User: Thioredoxin-dependent peroxiredoxin from Flavobacteriales presents an aromatic patch bordered by lysines, so a binder has to cover a greasy surface while accommodating the charges around it. How does this nanobody approach that problem?

Target: MQNNNRTSLKSKLDEKKENFELKADDNKKRAYKEGQESVEKSGIVSSAKQVGEKAPNFTLNNALGQPVELNNYLKKGNVVLTWYRGGWCPYCNITLHELQQELPNFKANGATLIALTPELPDKSISTAEKHDLEFEVLSDLGNKIAKEYGIVFKLTDEVAEMYNKSFDMNGYNGDKSNELPLAATYIINKSGEIIYAFLDADYRNRAEPSEITAFLKKN

Starting nanobody: EVQLVESGGGLVQPGGSLRLSCAASGFTFSDYAMGWFRQAPGQEREFVALIYRGNGDTDYEDSAKGRFTISRDNAKNTVYLQMNSLKPEDTGVYFCAASDSFEGTENNMDYWGQGTQVTVSS

Co-folded model of the target and the binder:
Amino acid sequence: MQNNNRTSLKSKLDEKKENFELKADDNKKRAYKEGQESVEKSGIVSSAKQVGEKAPNFTLNNALGQPVELNNYLKKGNVVLTWYRGGWCPYCNITLHELQQELPNFKANGATLIALTPELPDKSISTAEKHDLEFEVLSDLGNKIAKEYGIVFKLTDEVAEMYNKSFDMNGYNGDKSNELPLAATYIINKSGEIIYAFLDADYRNRAEPSEITAFLKKN
Amino acid sequence: EVQLVESGGGLVQPGGSLRLSCAASGFTFSDYAMGWFRQAPGQEREFVALIYRGNGDTDYEDSAKGRFTISRDNAKNTVYLQMNSLKPEDTGVYFCAASDSFEGTENNMDYWGQGTQVTVSS
Repeated sequence: MQNNNRTSLKSKLDEKKENFELKADDNKKRAYKEGQESVEKSGIVSSAKQVGEKAPNFTLNNALGQPVELNNYLKKGNVVLTWYRGGWCPYCNITLHELQQELPNFKANGATLIALTPELPDKSISTAEKHDLEFEVLSDLGNKIAKEYGIVFKLTDEVAEMYNKSFDMNGYNGDKSNELPLAATYIINKSGEIIYAFLDADYRNRAEPSEITAFLKKN
Repeated sequence: EVQLVESGGGLVQPGGSLRLSCAASGFTFSDYAMGWFRQAPGQEREFVALIYRGNGDTDYEDSAKGRFTISRDNAKNTVYLQMNSLKPEDTGVYFCAASDSFEGTENNMDYWGQGTQVTVSS
């Protein structure tokens, strides 16, 4: 029996965003705003893989060392492919939790959920365990696959410095590139075509899990 | 349920020392920055010290520099404040607080303890 009082992902993310705007110090608010504007001005949303394009294939190892290949999952049905920035990101953690809650509905509509992240395997395993995730969480080291999807941007120097002081982003990703993926979500059909794309330069916005389910029901 | 439980407060003479502890539960301790704040009667709660999750950097309010040391033990889910050379103006309720570090600062803590009284006799 579904709880009709469940709040949307957007509502939870907006609450977090509003708390930051009210309470964070002015220097951090300025730096994060300038960093966000840099991503918007980069043109990354326009240059990323779009609906109608072929999804690049990949093979990555899961936590058990087993290869996970996108095309093998596509033989069985649609794939919901989503990126998260890392277990350090509160917006990513909220989103992963909500995706887990919606996972039974994805499966009921014949879809598989796969999450990719630049964080090292020990970090992505910890993130999956923290949320009791039952979908594949794969480490995309160096953002190799994210670059093929055209969704990688470089942080401003100031934001990268703040991230590393606060939570050691370089330690999460195992490199000093200062690169992160958009928190993009795609739906890819059995022929390998992208049929849905959520692309937003603002990492605080995410595809709504119930809207993904609604899309899957129609396709 | 998140809990932050402070201990180690008490009555001490000027020039003395106290060590405060804060035991944390209900969240992944190593994912959070930890801080100490204090509130004197009739005053606003004020920042004392912060220790980040990443490389262990610290920030202190000016009067605490050189006298107080914040530290953490992730294996014990505990943050400490070593207070040396205590002065009457250090008197107040000391609160432990936690922030996810990404967005949190001295002005934006996610969780608070109930506090422990520190009294420096005049």

Advisor: Every structure and binding effect here comes from computation, not experiment. Numbering runs sequentially along each chain, without an antibody scheme.

In the nanobody's CDR3, F102 nestles among target Y32, W88, P90, Y91, Y163, F167 and Y203, while D100 and E103 form salt bridges with target K16. CDR2 lies along target K165 to F167, and D31 in CDR1 pairs with target K130. Each round mutates the template, meaning the best design so far.

User: Does R53I/D57N improve complementarity at the interface?

Advisor: Yes, predicted binding improves greatly. In CDR2, R53 rests against target W88 and F167 and hydrogen-bonds to Y172. I53 keeps only F167 of these, but its backbone bonds to that of target S166. N57 stays against target K165 and adds a hydrogen bond to its backbone. Closer main-chain pairing may explain the gain, though neither mutation can be credited alone. This variant becomes the template.

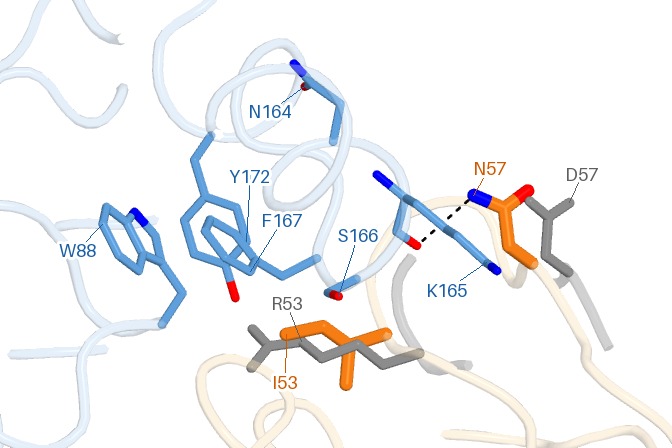
R53I/D57N near target W88, K165, S166, F167 and Y172, with old side chains gray, new ones orange and target residues blue. These views use one predicted model apiece and draw its polar contacts as dashes; the text goes by what most predictions agree on, which may be fewer bonds.

User: Does Y52A compromise binding relative to the template?

Advisor: Yes, severely, according to the prediction. Y52 in CDR2 leans on target K165 and S166, whereas alanine reaches only S166. Binder N57 and D59 also lose their hold on target K165, and binder S101 its bond to target S166. A new bond from binder N108 to the target's K23 backbone does not compensate. The ring seems to brace its neighbours.

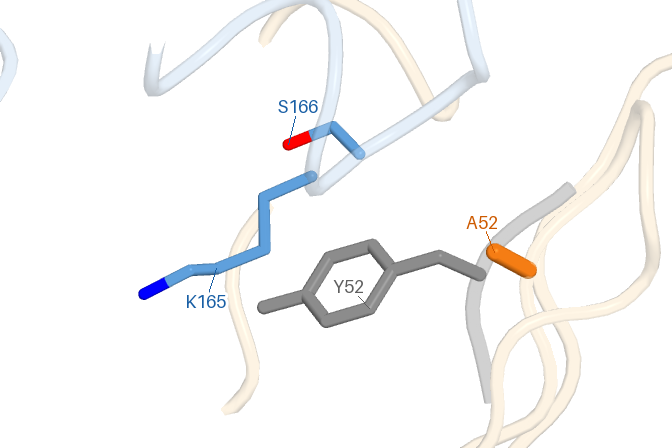
Y52A beside target K165 and S166.

User: Does N55R/N108D represent an improvement in binding?

Advisor: No, a large predicted regression. In the template, N55 in CDR2 touches target D168, while N108 in CDR3 hydrogen-bonds to target N19 and lies against K23. The variant cannot be placed reliably on the target, so there are no new contacts to interpret, and either mutation could be responsible.

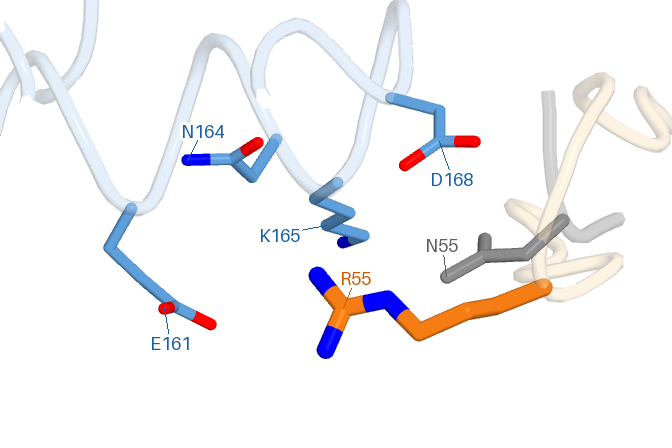
N55R with target E161, N164, K165 and D168.

User: Tighter or looser binding after G54E/D110N?

Advisor: Much looser, as modelled. G54 in CDR2 grazes target F167 and D168, and D110 in CDR3 just reaches target N19. No dependable arrangement emerges for the variant. Glutamate might crowd the loop or repel target D168, but its effect cannot be separated from that of D110N.

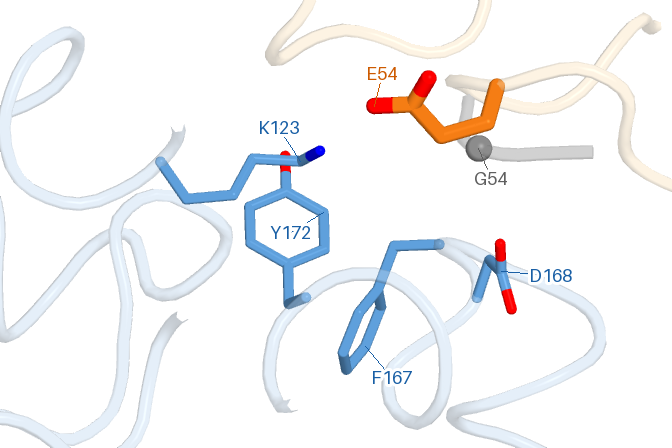
G54E, overlaid on the template's pose, near target F167 and D168.

User: Describe the binding consequence of N55R/S101W.

Advisor: Decline, predicted to be steep. The small S101 in CDR3 hydrogen-bonds to the backbone of target S166, and binder N55 contacts target D168. Tryptophan removes the hydroxyl and adds considerable bulk, a plausible cost. However, the variant's placement is uncertain, and N55R may contribute too.

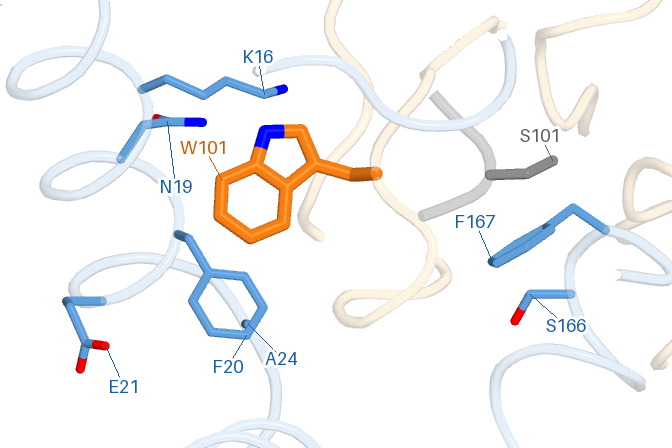
S101W, overlaid on the template's pose, among target N19, F20, S166 and F167.

User: Does F102Y improve the fit to the target?

Advisor: No, computed binding worsens sharply. F102 sits within the target's aromatic patch, with its backbone hydrogen-bonded to target Y32. Tyrosine adds only a hydroxyl, yet no convincing complex results. The likely reading is that this pocket has neither room nor a partner for the polar group.

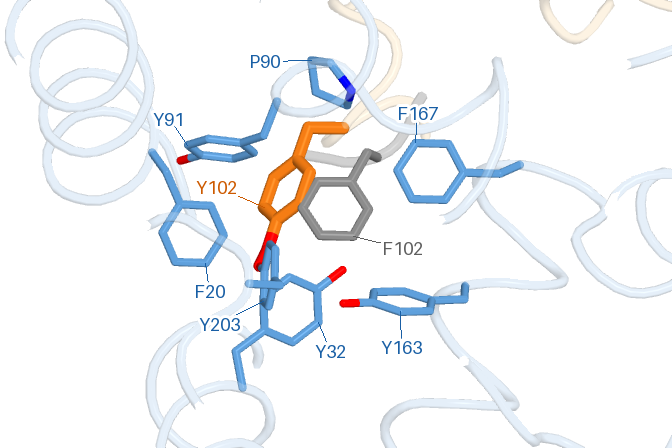
F102Y amid target Y32, P90, Y91, Y163, F167 and Y203.

User: Does D110E compromise binding?

Advisor: No, it is a predicted improvement, and it joins the template. D110 makes only glancing contact with target N19, and the longer E110, with the same charge, has no stable partner on the target. The contacts do not explain this gain.

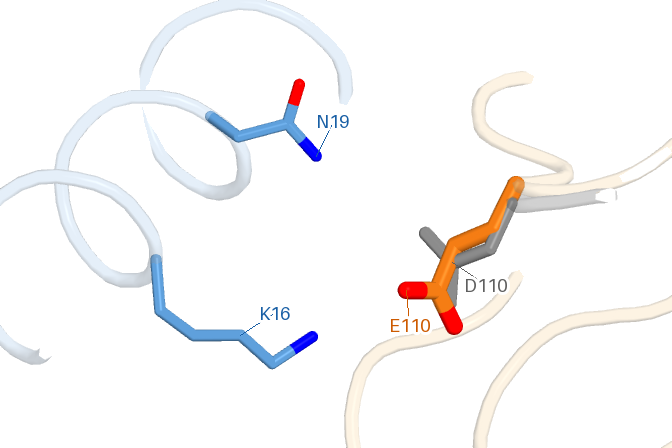
D110E with target K16 and N19.

User: Is the Y52W variant an improvement?

Advisor: No, a major regression in modelled binding. Tryptophan keeps the contact with target S166 but loses K165, and the nanobody shifts. Binder I53 gives up its backbone bond to target S166 and its contact with F167, while binder N55 leaves target D168. Since both smaller and larger replacements fare badly, tyrosine's particular shape appears to seat CDR2.

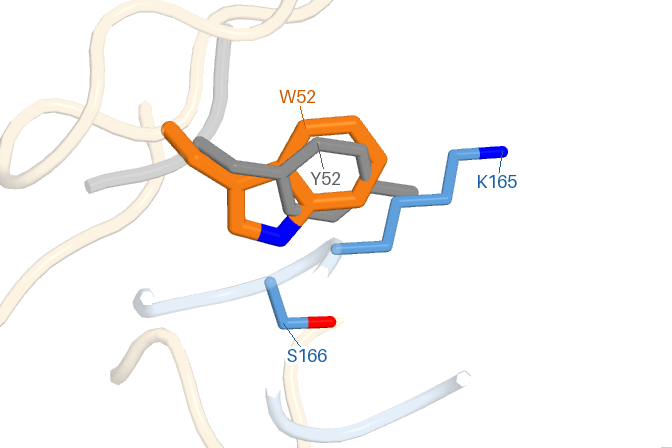
Y52W beside target K165 and S166.

User: Tighter or looser after D31I/N107G?

Advisor: Far looser is the prediction. Isoleucine cannot form the salt bridge that D31 makes with target K130. N107 only brushes target K23 and D25, though glycine there could make CDR3 floppier. With paired mutations and no trustworthy bound structure, both explanations remain tentative.

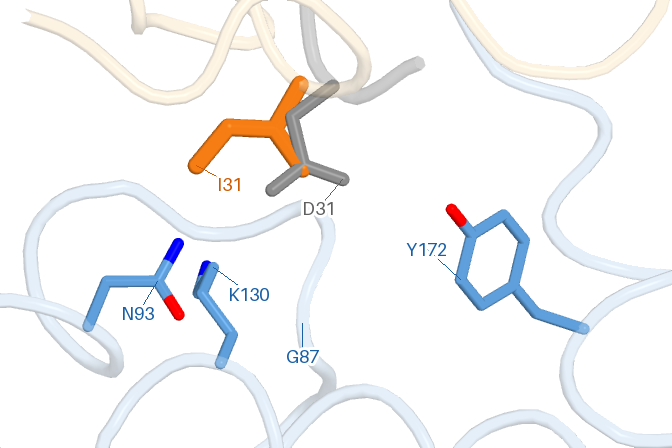
D31I near target G87, N93, K130 and Y172.

User: What follows from N55G?

Advisor: Decline, and a large one by computation. Glycine removes the side chain that rests on target D168, and the nanobody no longer settles into a clear position. Lost contact or added flexibility could be the cause. Because this mutation comes alone, it shows that position 55 is sensitive in itself, which also fits both rounds containing N55R.

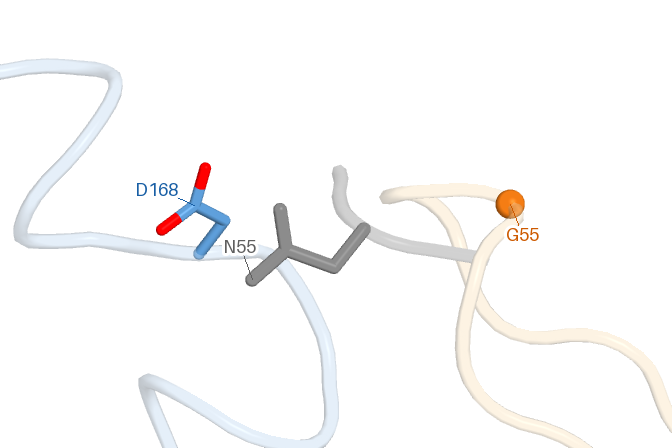
N55G, overlaid on the template's pose, beside target D168.

User: Does D31R improve complementarity?

Advisor: No, binding is expected to worsen greatly. Arginine lies against target G87 and K130 and hydrogen-bonds to N93, T127 and the G87 backbone. But it trades the salt bridge for a positive charge close to target K130, which apparently outweighs those additions.

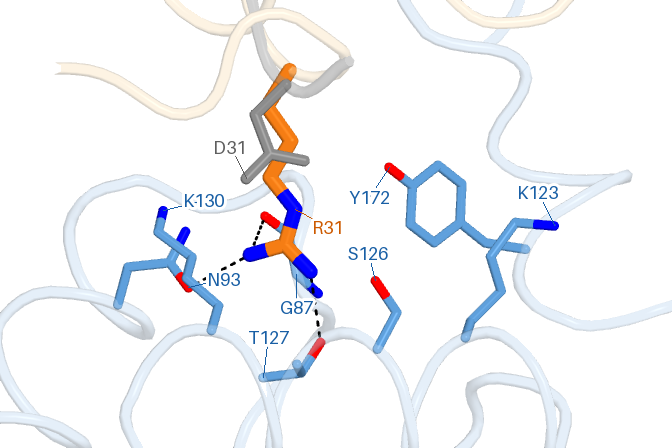
D31R among target G87, N93, T127 and K130.

User: Does D31E compromise binding relative to the template?

Advisor: Yes, predicted binding weakens, though less than with arginine. E31 keeps the salt bridge to target K130, so the contacts alone do not account for the loss. Perhaps the longer, more flexible side chain costs more to hold in place.

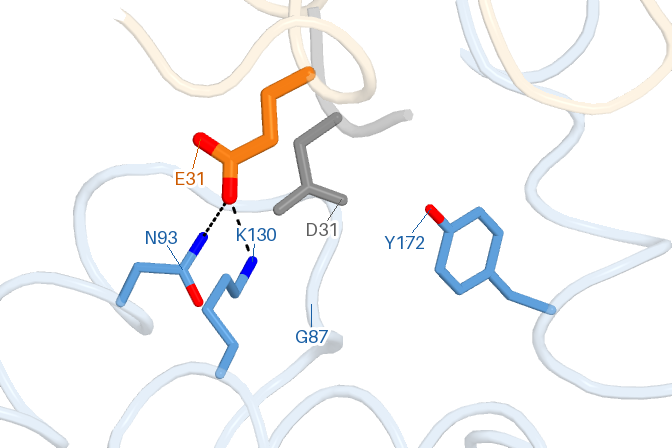
D31E near target G87, N93 and K130.

User: Does T105D represent an improvement?

Advisor: Yes, an improvement in computed binding, and it is carried forward. T105 in CDR3 rests against target K28. D105 instead meets the target loop at A24 and D25 and hydrogen-bonds to the D25 backbone, while binder N108 picks up a bond to target N19. A short carboxylate is a good acceptor for a backbone amide, which may be why it suits this spot despite the acidic neighbour.

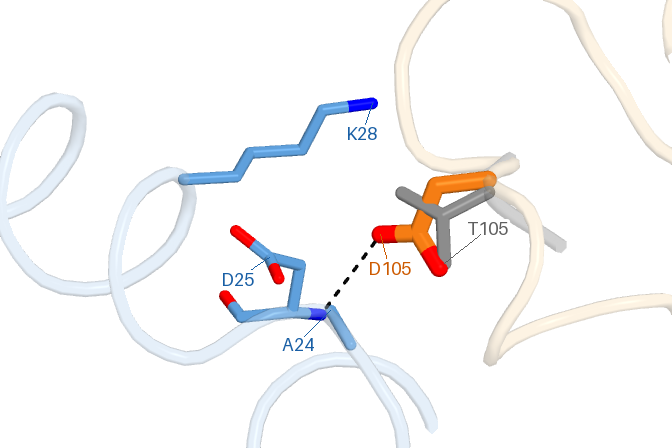
T105D with target A24, D25 and K28.

User: Tighter or looser with D31R on this updated template?

Advisor: Looser, the prediction says. Arginine again touches target G87 and bonds to its backbone, now with further hydrogen bonds to target S126 and T127. The salt bridge is still replaced by like charges at target K130, probably the same liability as before.

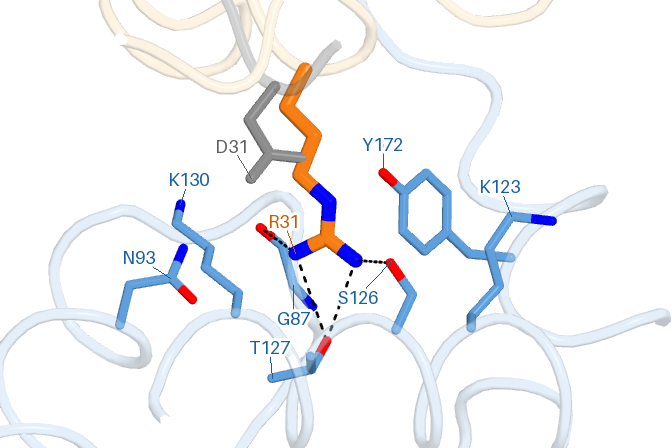
D31R among target G87, S126, T127 and K130.

User: Which design comes out best overall?

Advisor: The one carrying R53I/D57N/T105D/D110E. Its interface is modelled with confidence, and its predicted binding is far better than that of the starting nanobody.

Final nanobody: EVQLVESGGGLVQPGGSLRLSCAASGFTFSDYAMGWFRQAPGQEREFVALIYIGNGNTDYEDSAKGRFTISRDNAKNTVYLQMNSLKPEDTGVYFCAASDSFEGDENNMEYWGQGTQVTVSS

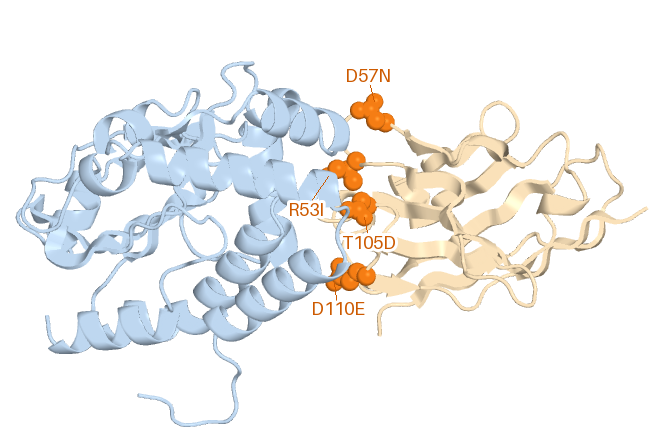
The whole final complex, with the target pale blue, the binder pale orange and side chains that differ from the start as orange spheres.

User: What does this target want from a binder?

Advisor: The predictions favor phenylalanine at binder position 102 in the aromatic patch, with acids meeting the surrounding lysines: D31 for target K130, D59 for target K165, and D100 and E103 for target K16.

They also favor hydrogen bonds to the target's backbone, supplied by binder I53, N57 and S101 along target K165 and S166, and by binder D105 at target D25. Tyrosine at 52 and asparagine at 55 appear to keep CDR2 seated, and glutamate is preferred to aspartate at 110 for reasons that remain unclear.

They argue against adding a hydroxyl at 102, shrinking or enlarging the side chain at 52, removing the one at 55, and lengthening the acid or reversing its charge at 31, even when the replacement offers extra hydrogen bonds.